# A minibinder for 6-carboxy-5,6,7,8-tetrahydropterin synthase

The target is 6-carboxy-5,6,7,8-tetrahydropterin synthase from a Phycisphaeraceae bacterium.

Target sequence: MTASNPTTALIRQQFDFAAAHRLHVPELSAEENLAIFGHCNNPAGHGHNYRFEPCVAVSLNTGKPDFTLGKLEQLAHEVILSRFDHKHLNHDTEEFGPSGVIPSVENIAKVFFDLMAPAVRDASSGKAELHAMTVWETDRTSCTYPADNPTTNSQ

Starting binder: GIPRFRLMRLNMGELRVELPGASELAQAIVDFVRANQDELAGKEFTEEEIKDVWSKSKELKKFNYSEEDAQTVFNIFIVYGILKEV

Predicted starting complex, target first:
């Protein structure tokens, strides 16, 4: 008996964007904010060249695939880049504004995941799922949401 | 009629395929296509025709792969845009 065929493929693509942000918690004192966030607490804000990488699991056992790298690129532009590229995250977006979360790299990864996951599912009629979202704040600093879990293949 | 697919020229760097049990074969077929893309790219194939090209390759015969393995790689090529339905 041959080994069973895989039921999913993992596809990934990286995208770049530029944005400004400030890390600040209004409920904390100025001293507490400075201690926690350092230079990222600068009231004028500061910018990063961010990178993000959605990882999508695509079902292979349901006939001809209907989610591709081209579709992933389309969704990344429509869902993420259109909203966040060349923006001040704190001032120009709902997700990181007064009613949202502070735009740390960890929260950015979670927000991007939460925005793209339903888009991937809807575009594929449930045959593809967003597996993970990685965001780089610098070349050396990143966060993956959900946390570094092993790849899981459905059968 | 029968669907036809255009084989796209590989202009990318490394194509990574993360599949249990089939990733070595999928990479080998990508490498075969890359090495032969001056002959193959831009041509149109049915699914059966492209699988036949793979099955006749001396480089790929060593894998002794099944019809189901070939189907999996074909589907991967669709996902990655290496084959595009015409």
């Amino acid at each position: 008996m041959t080994a069973s065929n895989p039921t999913t493929a993992l596809i990934r693509q990286q995208f770049d964007f530029a944005a400004a942000h400030r890390l600040h918690v209004p409920e904390l004192s100025a001293e507490e904010n400075l201690a926690i966030f350092g230079h990222c607490n600068n009231p004028a804000g500061h910018g990063h060249n961010y990178r993000f990488e959605p990882c999508v699991a695509v079902s292979l056992n349901t006939g001809k695939p209907d989610f591709t790298l081209g579709k992933l690129e389309q969704l990344a532009h429509e869902v993420i880049l259109s909203r966040f590229d060349h923006k001040h995250l704190n001032h120009d977006t709902e997700e990181f504004g007064p009613s949202g979360v502070i735009p740390s790299v960890e929260n950015i990864a979670k927000v991007f995941f939460d925005l793209m996951a339903p888009a991937v599912r809807d575009a594929s009629s449930g045959k593809a799922e967003l597996h993970a979202m990685t965001v780089w704040e610098t070349d050396r600093t990143s966060c993956t949401y959900p946390a570094d879990n092993p790849t899981t293949n459905s059968q | 009629g029968i669907p036809r697919f255009r084989l796209m020229r590989l202009n990318m760097g490394e194509l990574r395929v993360e599949l249990p049990g089939a990733s070595e074969l999928a990479q080998a077929i990508v490498d075969f296509v890359r090495a032969n893309q001056d002959e193959l790219a831009g041509k149109e194939f049915t699914e059966e025709e492209i699988k036949d090209v793979w099955s006749k390759s001396k480089e790929l015969k060593k894998f002794n792969y099944s019809e189901e393995d070939a189907q999996t790689v074909f589907n991967i090529f669709i996902v990655y845009g290496i084959l595009k339905e015409v």

All structures and mutational effects here are computed, not measured.

## Round 1: T72Q and V79T

Grafting T72Q and V79T onto the starting design, our first baseline, greatly loosens its predicted grip. Both sit in the binder's third helix. T72 rests against target P6, while V79 nestles among target I11, V58 and P65 and makes a backbone hydrogen bond with target L69. The variant has no reliable pose. Threonine keeps valine's shape but brings a hydroxyl into greasy surroundings, a plausible cost, though T72Q may contribute. We keep the baseline.

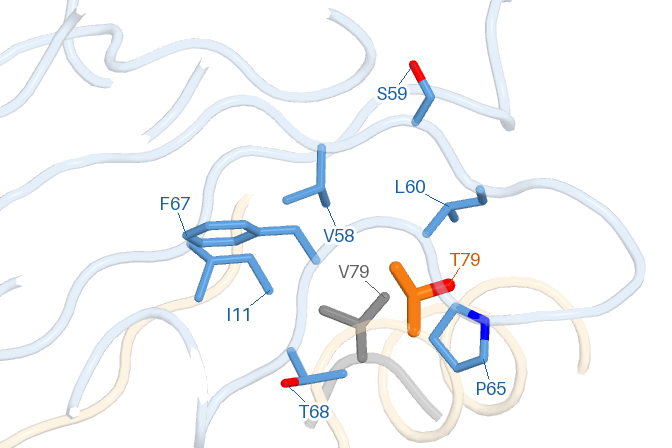
V79T near target I11, V58 and P65, with the old side chain gray, the new one orange and target residues blue. Only one of the repeated predictions is pictured each time, with dashes for its possible hydrogen bonds; only those that persist from model to model count as bonds in the text.

## Round 2: L19T and Y80W

With L19T and Y80W in place, the binder is predicted to bind about as before. In a binder loop, T19 keeps leucine's contacts with target P6 and A9. On helix 3, Y80 hydrogen-bonds to the backbone of target L10 and leans on target I11 and L69, whereas tryptophan only grazes them. Binder E68 meanwhile reaches target N5. Either these differences offset each other or none matters much. Neither mutation is kept.

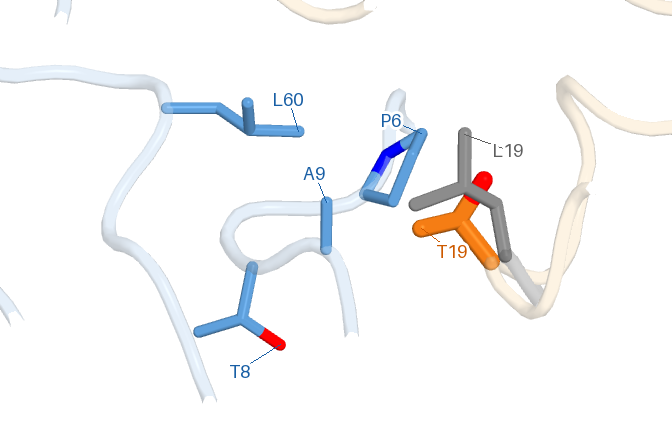
L19T beside target P6, T8, A9 and L60.

## Round 3: L7M

L7M is computed to be essentially binding-neutral. This position, in the binder's first strand, makes no lasting target contact with either side chain, so exchanging similar hydrophobic residues presumably goes unnoticed at the interface. L7 stays.

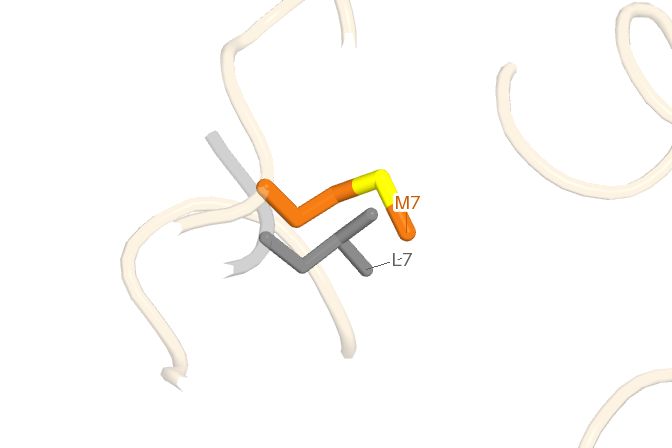
L7M, with no target residue near enough to draw.

## Round 4: E18K and P20L

The E18K/P20L variant, set against the baseline, is a roughly equivalent binder in the prediction. In the binder's loop, E18 forms a salt bridge with target R12, while lysine merely brushes target L10 and R12. Position 20 moves from target P6 to T8, and binder A22 loses P6. That a charge reversal costs so little is surprising; the new leucine may compensate, or the bridge may matter little in this design. The baseline stands.

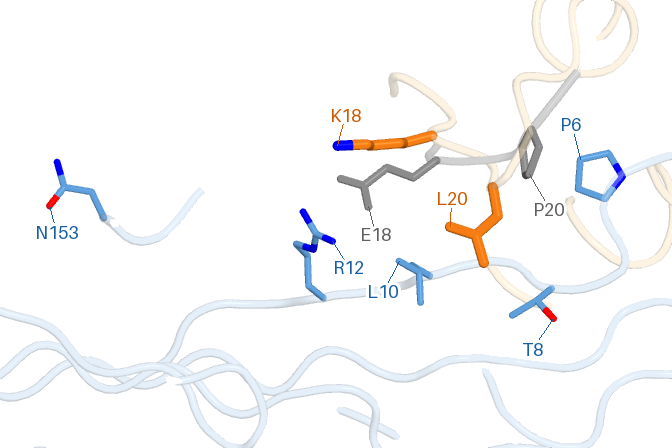
E18K and P20L near target P6, T8, L10 and R12.

## Round 5: I76T

The predicted effect of I76T on binding is favorable. On helix 3, isoleucine presses against target L60, whereas the smaller threonine only skims target A9 and L60. Elsewhere, binder E18 gains contact with target L10. Removing bulk may let the binder's loop settle against that target strand. T76 joins the baseline.

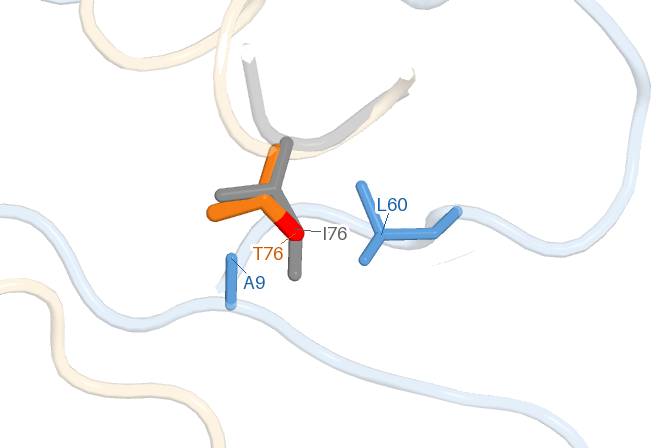
I76T beside target A9 and L60.

## Round 6: Y80R

Grafting Y80R onto the baseline sharply weakens its predicted hold. Tyrosine supplies a hydrogen bond to the backbone of target L10 and a ring against target I11 and L69; with arginine, no dependable pose emerges. A charged group is probably hard to accommodate beside those aliphatic side chains. We discard the mutation.

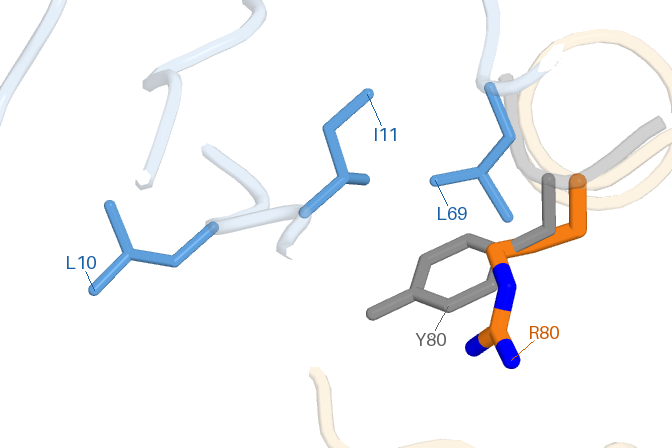
Y80R near target L10, I11 and L69.

## Round 7: E18L

Once E18L is introduced, the binder is expected to bind more loosely. In the current baseline, E18 lies against target L10, shares a backbone hydrogen bond with it and pairs with target R12. Leucine cannot make that salt bridge, and the complex has no well-defined pose. The glutamate seems to matter more than round 4 suggested, perhaps because the loop now engages L10. E18 stays.

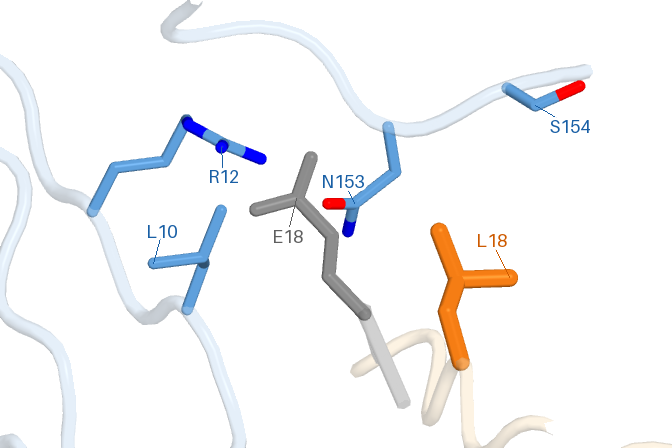
E18L near target L10 and R12.

## Round 8: R16Q and Q71K

R16Q with Q71K is a predicted gain for binding. Neither position, 16 in the binder's loop or 71 on helix 3, holds a persistent target contact before or after. The pair relocates a positive charge, but the contacts do not explain the gain or tell us which mutation provides it. Both are carried forward.

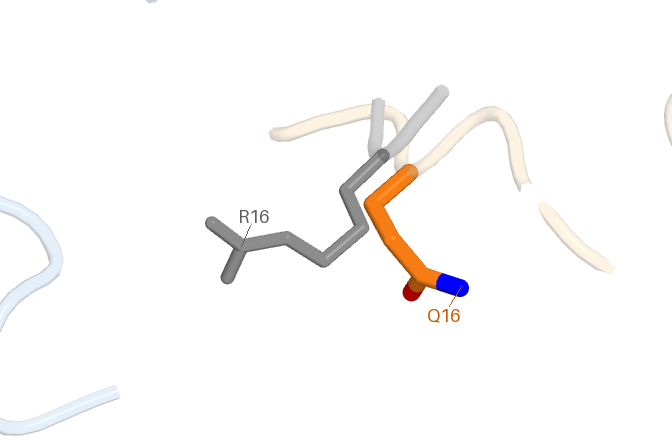
R16Q, with no target residue within drawing range.

## Round 9: Y65K and Y80L

The Y65K/Y80L variant is predicted to be a much stronger binder than the baseline. Binder loop position 65 stays clear of the target either way. L80 gives up tyrosine's hydrogen bond to target L10 and only lightly touches target I11 and L69, so that bond is evidently dispensable. A smaller nonpolar residue may fit this edge more easily, but the contacts show no obvious gain, and Y65K could be responsible. Both enter the baseline.

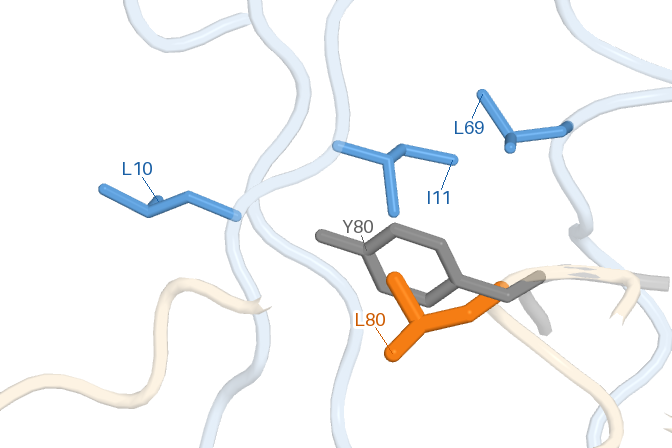
Y80L beside target L10, I11 and L69.

## Round 10: E18R

The computed effect of E18R is severely detrimental. Glutamate sits along target L10 and pairs with target R12; the arginine variant cannot be placed with confidence. Replacing attraction with repulsion is the natural explanation, although lysine was tolerated alongside P20L in an earlier baseline, so charge may not be the whole story. We retain E18.

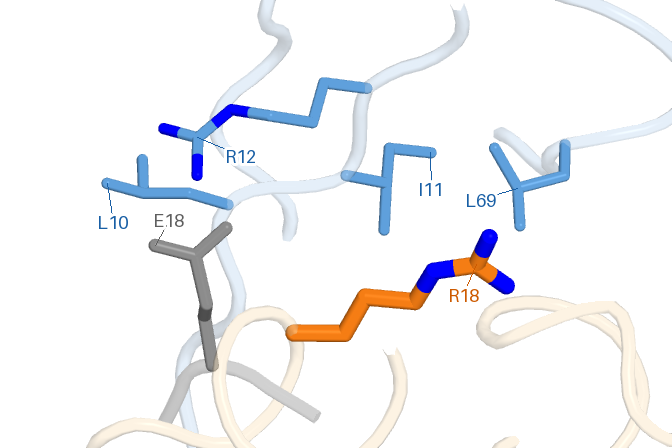
E18R near target L10, I11, R12 and L69.

## Round 11: T72F and V79I

Grafting T72F and V79I onto the baseline markedly loosens its modelled grip. Binder T72 contacts target N5 and P6; phenylalanine keeps N5 but trades P6 for target N61 and T62. I79 retains target V58, P65 and the backbone bond to target L69, but loses target I11. Binder N75 also loses its hydrogen bond to the backbone of target L60. Added bulk at either site may keep helix 3 from seating properly. Both are dropped.

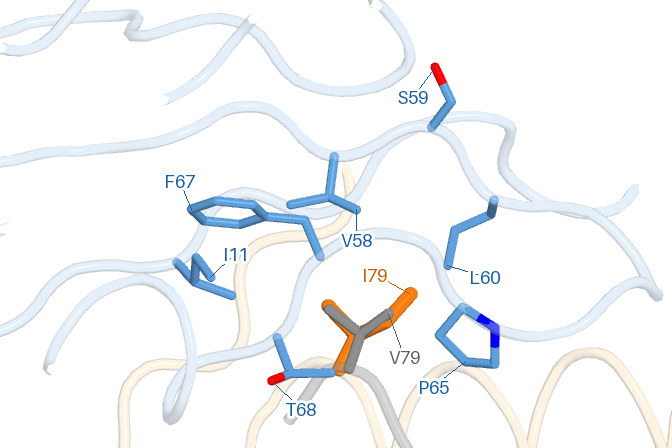
V79I among target I11, V58, L60 and P65.

## Round 12: E68T and L80H

With E68T and L80H, the binder is predicted to bind far more loosely. On helix 3, E68 has no stable target contact and L80 just reaches target I11 and L69. The variant yields no trustworthy pose. Histidine, like arginine earlier, may be too polar for this spot, though an indirect effect of E68T cannot be excluded. The baseline is unchanged.

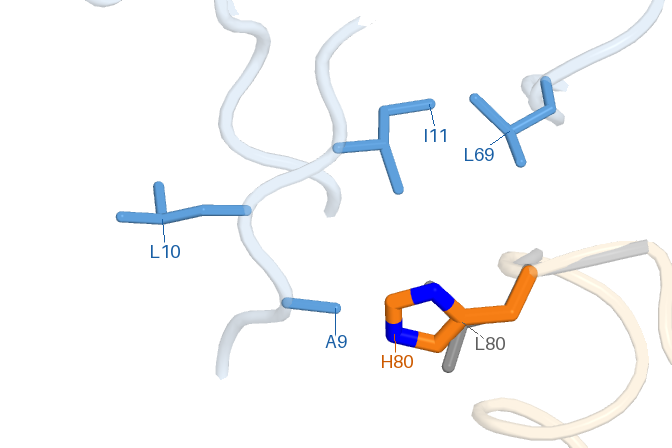
L80H near target A9, L10, I11 and L69, with the variant laid onto the earlier design's pose.

## Round 13: E18R and I78L

E18R with I78L is a large predicted loss for binding. This time we have a pose to inspect. Binder R18 keeps the backbone hydrogen bond with target L10 but loses the packing there, and puts its positive charge near target R12. On helix 3, L78 contacts target P65 just as isoleucine does. Since E18R alone is already very costly, it probably accounts for this result. Neither is kept.

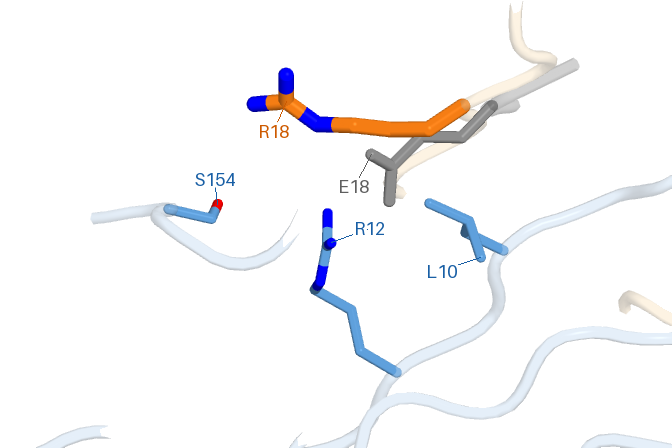
E18R near target L10, R12 and S154.

## Round 14: D69E and V79I

The D69E/V79I variant, set against the baseline, is a far weaker binder in the model. On helix 3, D69 hydrogen-bonds to target N5 and lies against it, while the longer glutamate makes only glancing contact. I79 keeps all of valine's partners, including target I11. The lost hydrogen bond is one candidate, but V79I has now appeared in two poor variants, so its extra carbon is also suspect. We keep the baseline.

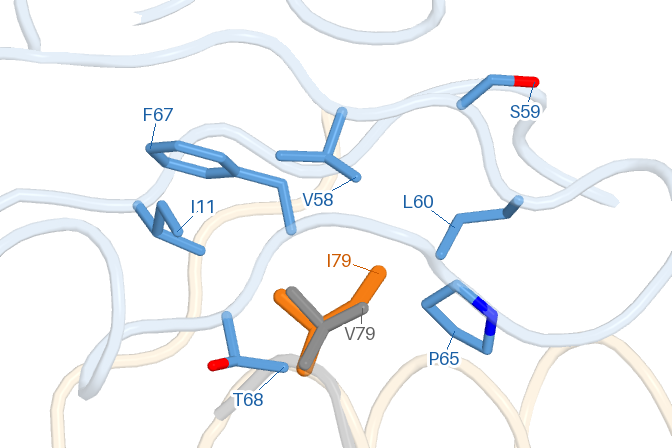
V79I surrounded by target I11, V58, P65 and F67.

## Round 15: E85R

The effect of E85R on predicted binding is strongly detrimental. E85, in the binder's third strand, forms a salt bridge with target K64; arginine finds no regular partner, and the pose shifts. Binder N75 and I78 leave target P65, and binder V79 loses target I11. New contacts, from binder T72 to target N5 and from V79 to target G63, do not make up for this. The salt bridge appears to hold helix 3 in register. E85 stays.

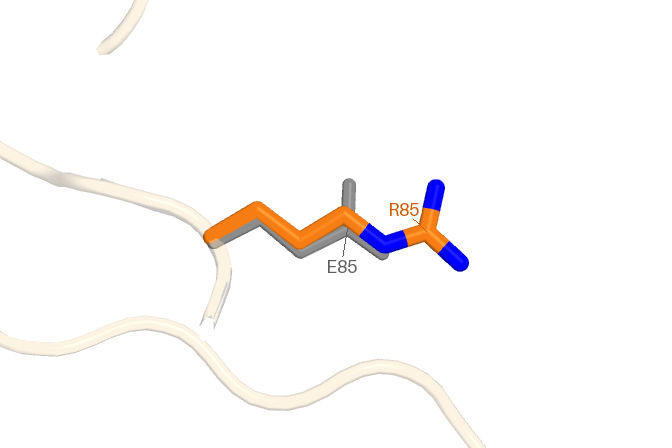
E85R, with the old binder laid onto the new pose and no target residue close enough to draw.

## Round 16: N64V and D69E

Grafting N64V and D69E onto the baseline improves its predicted grip. Binder loop position 64 has no sustained target contact as either residue. E69 again gives up the hydrogen bond to target N5, only brushing target A3 and N5, but now binder T72 hydrogen-bonds to N5 instead. That handover may help, though we cannot separate the two mutations. D69E is at least tolerable here, which points further toward V79I in round 14. Both are adopted.

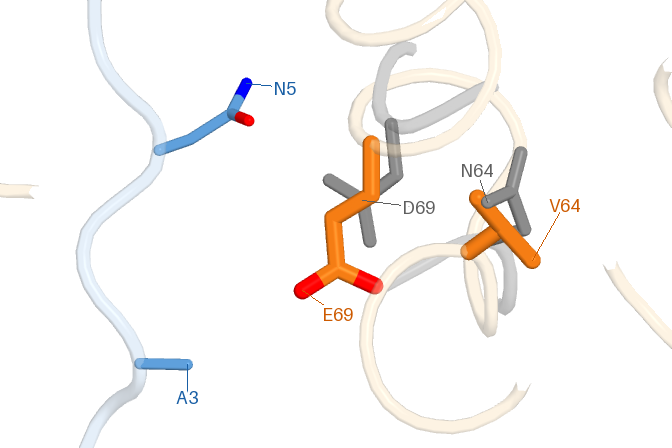
D69E and N64V, with target A3 and N5.

## Round 17: Q16R and E18G

Once Q16R and E18G are introduced, the binder is predicted to bind less tightly. Binder position 16 only grazes target R12 as either residue. G18 preserves the backbone hydrogen bond with target L10 but has no side chain to lie against L10 or pair with R12. Binder K71, which in this baseline reaches target G63, loses its packing there. The missing glutamate is a likely cause, although Q16R also undoes part of round 8. The baseline stands.

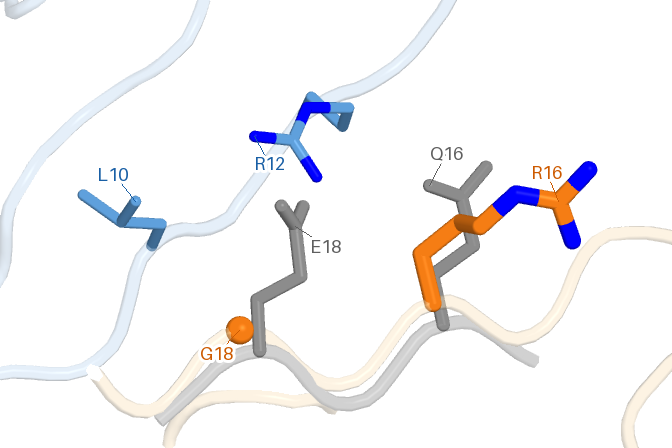
E18G and Q16R near target L10 and R12.

## Round 18: Q16H and V79L

Q16H with V79L is a computed loss for binding. Binder H16 drops the faint contact with target R12. L79 keeps target I11, V58 and the backbone bond to target L69, but loses target P65. Along helix 3, K71 lets go of target G63, N75 swaps a hydrogen bond from the backbone of target T62 to that of G63, and I78 picks up target K64. Leucine's different shape may be nudging the helix along this target loop, though Q16H is not ruled out. Neither is kept.

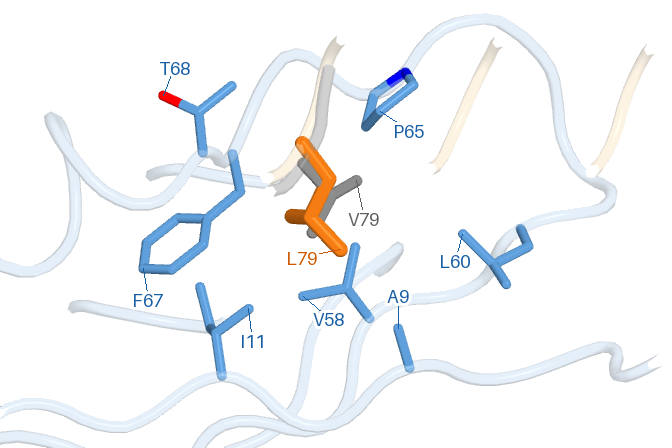
V79L among target A9, I11, V58, L60 and P65.

## The best design

The round 16 design is the best overall, with a confidently modelled interface and far better predicted binding than the start. It carries R16Q, N64V, Y65K, D69E, Q71K, I76T and Y80L.

Final binder: GIPRFRLMRLNMGELQVELPGASELAQAIVDFVRANQDELAGKEFTEEEIKDVWSKSKELKKFVKSEEEAKTVFNTFIVLGILKEV

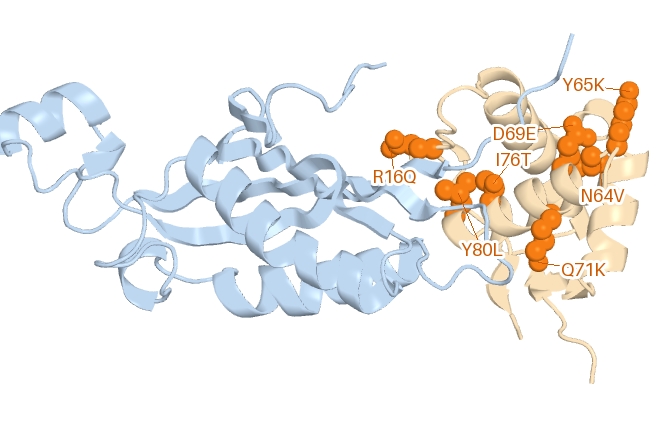
The final complex, with the target pale blue, the binder pale orange and side chains that differ from the start as orange spheres.

## What this target wants

The predictions favor a compact nonpolar residue on helix 3, seated among target I11, V58 and P65. Binder V79 fills that role, with I78 also against P65. Every variant with a polar or larger residue at 79 fares worse, although each carries a second mutation.

They also favor acidic side chains facing the target's basic ones: binder E18 opposite target R12, and binder E85 opposite target K64. Arginine is very costly at either position, and leucine at 18 also hurts.

The rest of helix 3 supplies polar contacts, with binder T72 bonding to target N5, N75 to the backbone of target L60 and T62, and K71 to the backbone of target G63. Binder L19, P20, A22 and L25 cover target P6, A9 and L10 between them. These contacts describe the final model, and none is tested in isolation.

More contact is not always better. The predictions prefer threonine to isoleucine at binder position 76, and the best design has leucine at 80, where both residues touch the target only lightly. They argue against arginine and probably histidine at 80, and against added bulk at 79 and possibly 72.